# Substitutions in a minibinder against an Aphanomyces Myb-like domain-containing protein

The target was a Myb-like domain-containing protein from Aphanomyces.

Target sequence: MSTPSKRRNFSEEDDIMLLRQVSLEMPFQARRGLVMERWNSVAASLRTAEDFSRSDIDAKRSCNRFMLLLDAHRKSDKQSERASGIDEEVTEKSMLLDDLLAAYDDAKNADLRRTEESRLAAEHVDAMGSLVREEALHSLGKRKRDKEDDDGTSGGGKFMKMFTLMHEQAKADLEFKKEKLEKEREERRQELEERRIERQVLMEQNRQQQESMIMLIKMLMDK

Starting minibinder sequence: GRTNEELYDINWEFMEEFYKEAKKAKSLKEAKELVKKSLKKFKELFKDDFNDDPFTRLIVHFQQYSFLVEGMELLLEMEKKEAEEEDDN

A model of the two together, with the target as the first chain:
Amino acid sequence: MSTPSKRRNFSEEDDIMLLRQVSLEMPFQARRGLVMERWNSVAASLRTAEDFSRSDIDAKRSCNRFMLLLDAHRKSDKQSERASGIDEEVTEKSMLLDDLLAAYDDAKNADLRRTEESRLAAEHVDAMGSLVREEALHSLGKRKRDKEDDDGTSGGGKFMKMFTLMHEQAKADLEFKKEKLEKEREERRQELEERRIERQVLMEQNRQQQESMIMLIKMLMDK
Amino acid sequence: GRTNEELYDINWEFMEEFYKEAKKAKSLKEAKELVKKSLKKFKELFKDDFNDDPFTRLIVHFQQYSFLVEGMELLLEMEKKEAEEEDDN
């Protein structure tokens, strides 16, 4: 009876609520010793939300569900690259996960850079680059593209002419919406591919940095 | 092997214990002993996972990396603290 039974029934709405709250609090960016406290804050916020189905949610479950969602998102990107032609649907969940995955990986790399800078400063090195540059995320607002170029009016035979023009307008409108949707899906696919490549590069760098960190720990403990 | 959820559960408990013990460390020597003991414990807890499929290995390497960053920061904090205490004669 030592193995706890995990509540694994997170609904899609629960996942989105979790991801929204994580985006607000960024618990993985907390300083040493405070990460779990921020996850407690995330869980407390979810417990007070009226639509969240899990009144027993806690910090461990929140963190672990978030990590599982990130894992699935990493795998989905990899499988989408191998599967030809099947478009991934752009949803609020997928957009949150893209942003959170990038922020999570950045936080882990920043931890390493901070530790390396402290070590290099102790070794008499002039490495003052402590300013983290925030790349502003320029979200193109989802602005409706308003083309308000209407249409003349004319008389004579006007019922059939007007019906023909309305049909032509509706056809053109539909084709524009199809082209817009296809463009948005292609832009999203390109963003996802760029993020996938960046993650692969970061994972390879992280492996090498991990080996360097182990060596640094050994130096501190042996001296 | 283990599921991703199990990996995260084990790591959460490991990190929770590490943070608890880190608050008790009063000297650099105690912090070094804790980090060394904890690293051995981590490697034992995940020993089979380091040789599992590529995603499992990626997860446990990220978990180890996060722990090592926390451990290094603890050691550096204690080293700075002891240096400041020596200067305050």

The structures and binding effects described here may be plausible, but all were computed and none was measured.

## Helix 3 near target Leu112

The first step made L58R/Y65D in binder helix 3. Leu58 had rested against target Met203, while Tyr65 had touched target Lys108, Leu112 and Gln210 and hydrogen-bonded to the Lys108 backbone. The variant ranked better and became the baseline.

In a shifted pose, Arg58 grazed target Lys108 and Asp65 lay against Leu112. Binder Phe62 gained contacts with target Tyr104 and Lys108, while helix 2 lost contacts at target Leu220 and Met221. The new seating may explain the gain, but neither substitution could be credited alone.

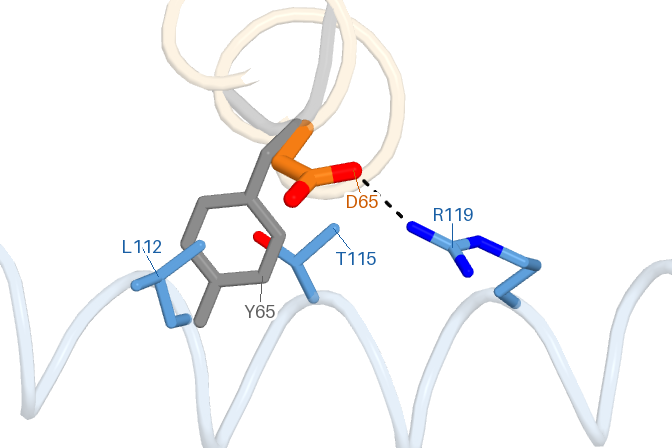
Y65D with target Leu112, Thr115 and Arg119, showing the old side chain in gray (overlaid on the new pose), the new one in orange and target residues in blue. Throughout, dashed lines are the polar contacts of just the one model drawn; only those that persist from model to model count as bonds in the text.

## Helix 1 along target Met36 and Asp71

The next step, E16Q, replaced a binder glutamate that lay against target Met36. It ranked far worse than the baseline and was dropped. The complex could not be modelled reliably. Glutamine is close to glutamate in size, so the charge may have mattered, although the methionine contact did not explain why.

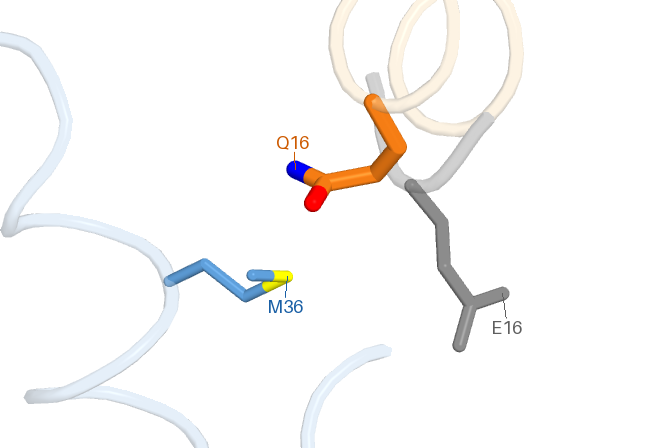
E16Q beside target Met36.

W12I exchanged binder Trp12, which sat among target Met36, Trp39, Ala59, Lys60 and Cys63. The result was expected to be a far weaker binder and was not kept. No dependable pose emerged. A short, branched side chain probably could not cover the largely nonpolar patch spanned by the indole ring.

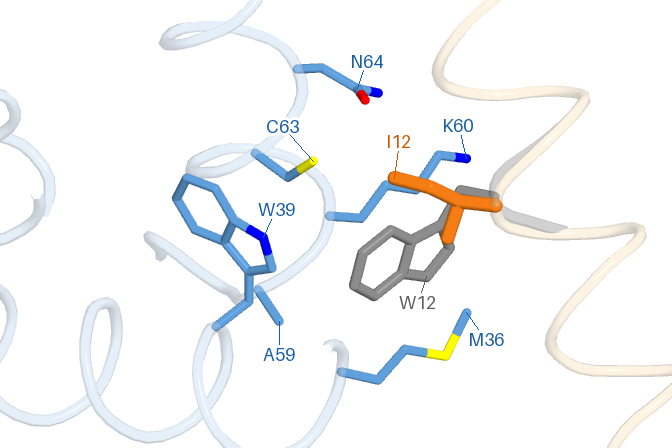
W12I, overlaid on the earlier pose, with target Met36, Trp39, Ala59, Lys60 and Cys63.

Y8T/L68H altered helices 1 and 3. Binder Tyr8 had lain along target Asn64, Met67 and Leu68 and hydrogen-bonded to Asp71, whereas the binder's own Leu68 only brushed target Thr115. The pair ranked far worse and was discarded, and its placement on the target was uncertain. Loss of the tyrosine's broad contact was a likely cause, though the histidine could also have contributed.

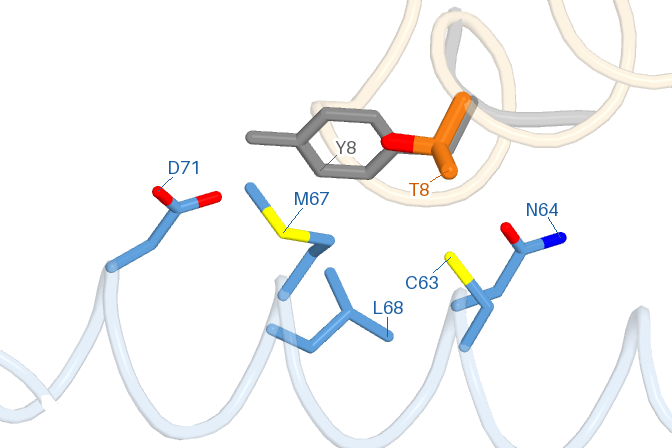
Y8T, overlaid on the earlier pose, with target Asn64, Met67, Leu68 and Asp71.

## Helix 3 and the target's polar side chains

E70R reversed the charge of binder Glu70, which lay against target Arg32. This step ranked worse, so the glutamate stayed. In a shifted pose, Arg70 formed a salt bridge with target Asp111 and a hydrogen bond to the Ala30 backbone, but also approached Lys108. Repulsion from that lysine, or the loss of an acid beside Arg32, may have outweighed the new bonds.

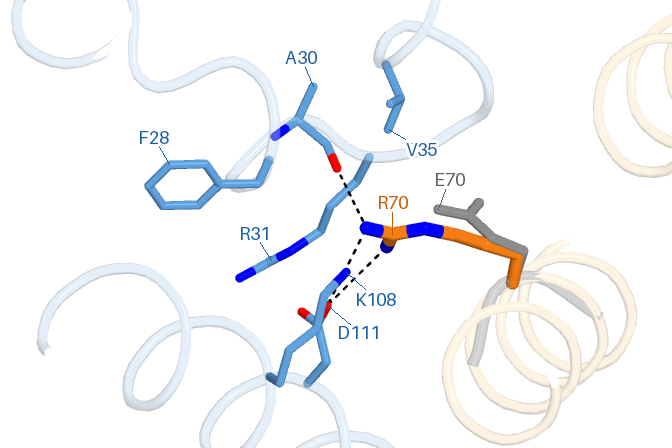
E70R with target Ala30, Arg31, Lys108 and Asp111, the old side chain overlaid on the new pose.

F55E placed an acid at binder position 55, where phenylalanine had rested against target Asp71. The variant ranked far better and became the baseline. The pose moved, and Glu55 formed a salt bridge with target Lys75 while binder Arg58 gained one with target Asp71. Glu55 was itself close to Asp71, but the arginine may have offset that repulsion. Paired charges probably suited this charged stretch of target helix better than a nonpolar ring.

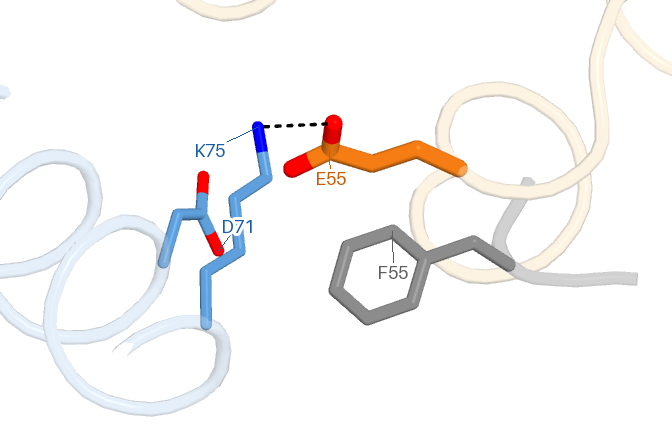
F55E with target Asp71 and Lys75.

Two turns along the helix, F62E replaced the binder ring that contacted target Tyr104 and Lys108. This design was expected to be a stronger binder and was carried forward. After another shift, Glu62 still touched Tyr104 and now hydrogen-bonded to it, and binder Ser66 gained a hydrogen bond to target Lys108. The benefit plausibly came from giving these polar groups partners that phenylalanine could not supply.

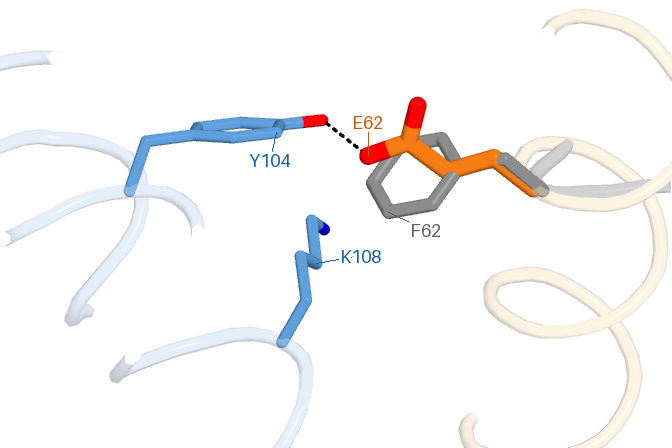
F62E with target Tyr104 and Lys108, the old side chain overlaid on the new pose.

## The contacts around target Arg32

L74F enlarged binder Leu74, a neighbor of target Arg32. The ranking was essentially unchanged, and the baseline stood. Phe74 lay against the same arginine, suggesting that an aromatic face added little to what leucine already provided.

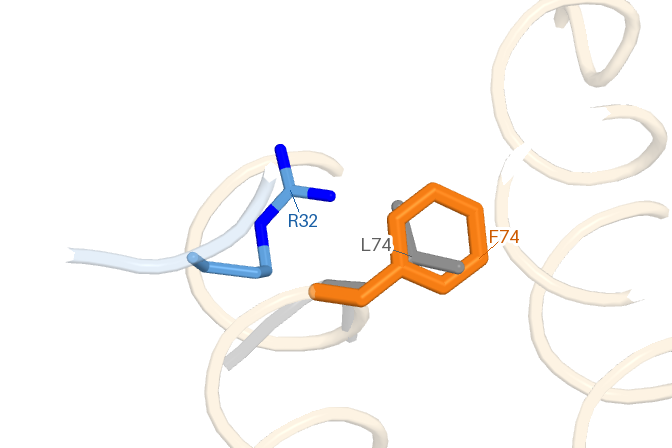
L74F beside target Arg32, the old side chain overlaid on the new pose.

L39V/E77R changed binder Leu39, a helix 2 residue without lasting target contact, and Glu77, which formed a salt bridge with target Arg32. The variant ranked about level with the baseline and was not adopted. Arg77 still touched Arg32, but in the shifted pose binder Glu73 no longer did, and Glu62 neared target Asp105. The salt bridge at position 77 appeared dispensable, at least in this pairing.

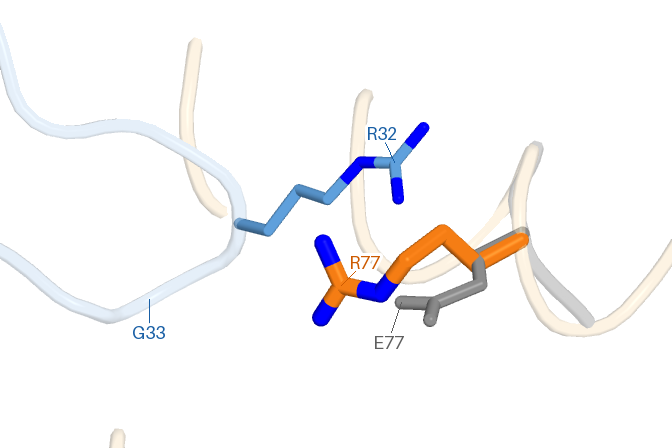
E77R with target Arg32 and Gly33, the old side chain overlaid on the new pose.

## Helix 2 and the middle of helix 3

In K32D/L68V, binder Lys32 had only skimmed target Leu220 and Lys223, and binder Leu68 had contacted target Met213 and Ile217. Predicted binding was about the same, and neither substitution was retained. The modelled complex rearranged, bringing Asp32 to target Met162, Val68 to Met166 and binder Met72 to target Phe163. One nonpolar patch may have stood in for another, which suggested that this side of the interface was loosely defined.

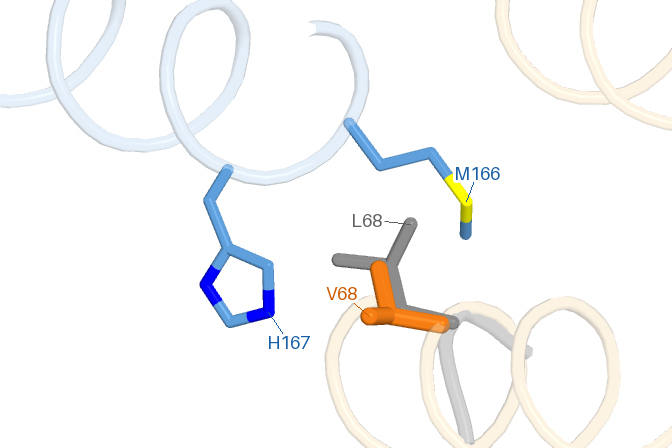
L68V with target Met166 and His167, the old side chain overlaid on the new pose.

I59V trimmed one carbon from binder Ile59, which made marginal contact with target Asp71. The design ranked much as before and did not replace the baseline. The pose shifted and Val59 had no persistent target partner, consistent with a position that contributed little directly.

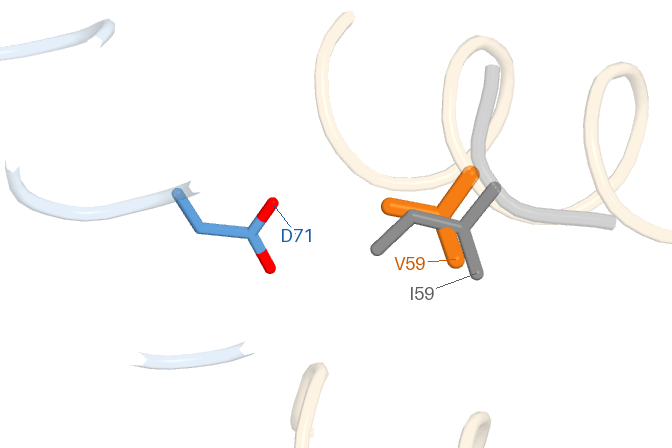
I59V near target Asp71.

D65K/E70L removed two binder acids: Asp65, lightly touching target Leu112 and Met213, and Glu70, beside target Arg32. The variant was expected to be a weaker binder and was set aside. Lys65 contacted Leu112 and hydrogen-bonded to target Asn206, and Leu70 remained against Arg32. However, binder Glu62 and Ser66 lost their hydrogen bonds to target Tyr104 and Lys108. Those losses, or less negative charge facing basic residues, could explain the decline, but the two substitutions were not separated.

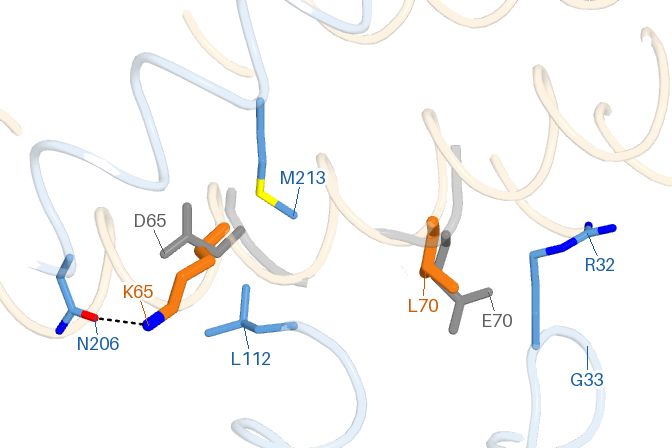
D65K/E70L with target Arg32, Leu112, Asn206 and Met213.

## The target loop at Arg32 and Gly33

Y19A/L75M changed binder Tyr19, which lay on target Gly33 and Met36, and binder Leu75, which met target Leu220. The ranking hardly moved, and the baseline was kept. Neither new side chain held a consistent target contact, so both original contacts seemed peripheral.

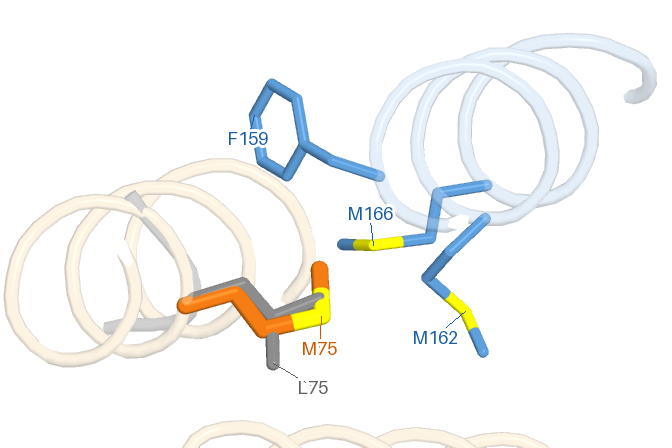
L75M with target Phe159, Met162 and Met166, the old side chain overlaid on the new pose.

L74D/E77D put aspartates at two binder positions facing target Arg32, where Leu74 had leaned on it and Glu77 had formed a salt bridge. This step ranked about equal to the baseline and was not carried forward. Both aspartates formed salt bridges with Arg32 in a shifted pose. An extra ion pair on a loop may have gained little, since water competes for such charges.

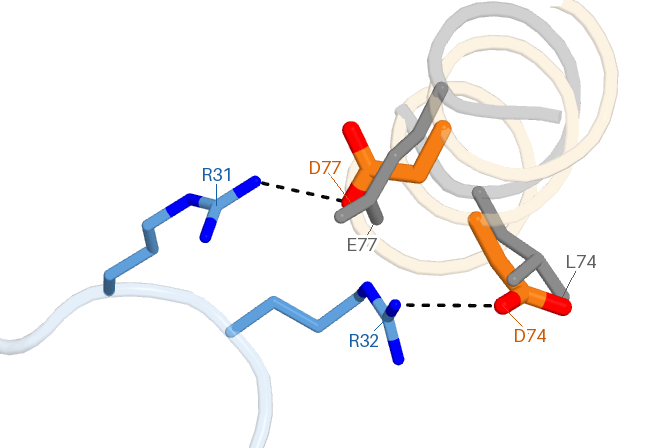
L74D/E77D with target Arg31 and Arg32.

## The aromatic face of helix 1 and the center of helix 3

W12F/M15L returned to binder Trp12, among target Met36, Trp39, Ala59, Lys60 and Cys63, and also changed binder Met15, which just reached Met36. It ranked worse and was dropped. Phe12 kept the other contacts but missed Trp39, and Leu15 still only grazed Met36. Binder Asp9 and Glu16 also lost contact with target Lys60 and Met36, respectively. The smaller ring probably filled the site less completely, though an effect of Leu15 could not be excluded.

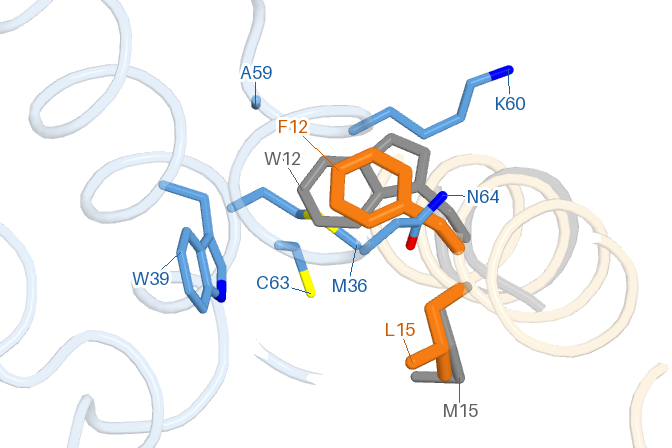
W12F/M15L with target Met36, Trp39, Ala59, Lys60 and Cys63.

D65E lengthened binder Asp65, which had slight contact with target Leu112 and Met213. Expected binding strength was little changed, and aspartate remained in the baseline. Glu65 lay against target Leu112 and Gln210, while the altered pose brought binder Glu62 near target Asp105. The fuller contact and the repulsion may have cancelled, or both may have been minor.

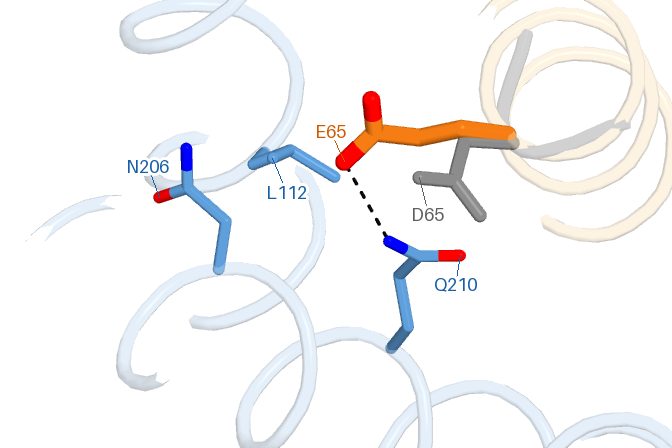
D65E with target Leu112, Asn206 and Gln210, the old side chain overlaid on the new pose.

Y8W/E62W replaced binder Tyr8, which contacted target Asn64, Met67, Leu68 and Asp71, and Glu62, which hydrogen-bonded to target Tyr104. A weaker binder was predicted, and the pair was not kept. Trp8 preserved a hydrogen bond to Asp71 but no longer reached target Leu68. Trp62 left Tyr104 for target Lys108 and Gln210. Losing the Tyr104 bond would fit the earlier preference for glutamate over phenylalanine, but either tryptophan could have been responsible.

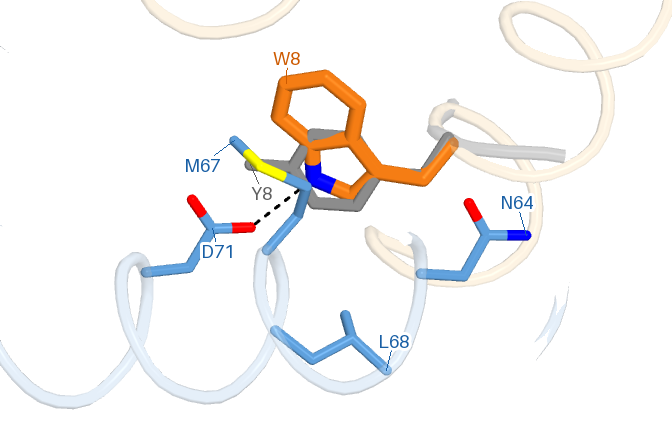
Y8W with target Asn64, Met67, Leu68 and Asp71.

W12Y put a phenol in place of the binder indole that lay among target Met36, Trp39, Ala59, Lys60 and Cys63. The variant ranked worse, leaving the baseline in place. The pose shifted, Tyr12 missed target Trp39, and binder Glu16 lost its contact with Met36. The same losses had accompanied Phe12, supporting the inference that this site suited the full span of tryptophan.

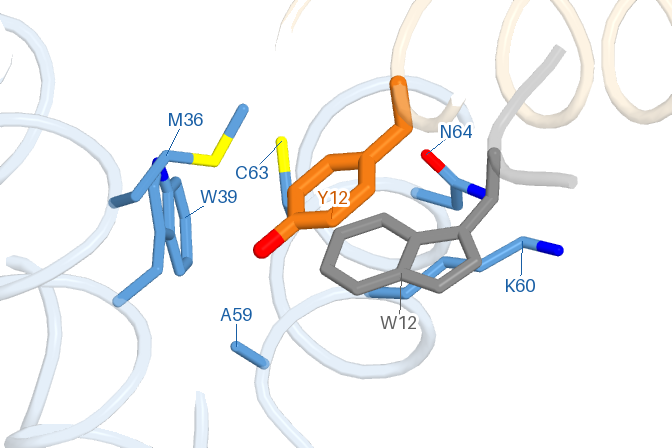
W12Y with target Met36, Trp39, Ala59, Lys60 and Cys63.

## The interface as a whole

The best design carried F55E/L58R/F62E/Y65D. It ranked far better than the start, and its interface was predicted with confidence.

Final sequence: GRTNEELYDINWEFMEEFYKEAKKAKSLKEAKELVKKSLKKFKELFKDDFNDDPETRRIVHEQQDSFLVEGMELLLEMEKKEAEEEDDN

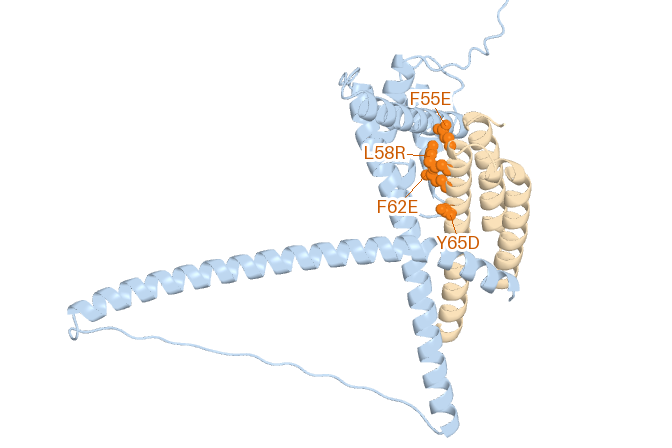
The final complex, with the target in pale blue, the binder in pale orange and side chains that differ from the start as orange spheres.

On binder helix 1, the predictions favored tryptophan at position 12, reaching target Trp39, and glutamate at 16, beside target Met36. Tyrosine at 8, bonded to target Asp71, also appeared important, although it was changed only in pairs.

On helix 3, they favored charged side chains matched to the target's polar surface: glutamate at 55 for target Lys75 and glutamate at 62 for target Tyr104. Arginine at 58, paired with target Asp71, and either acid at 65 fitted this pattern, though their separate benefits were not established. Glutamate was preferred at 70, near target Arg32. Binder positions 19, 32, 39, 59, 74, 75 and 77 tolerated the substitutions tried, and 68 tolerated valine.

The predictions argued against smaller side chains at 12, glutamine at 16, phenylalanine at 55 or 62, and arginine at 70. Extra salt bridges did not by themselves improve the ranking, which favored keeping the helix 1 contacts intact while helix 3 met the target's polar groups with complementary partners.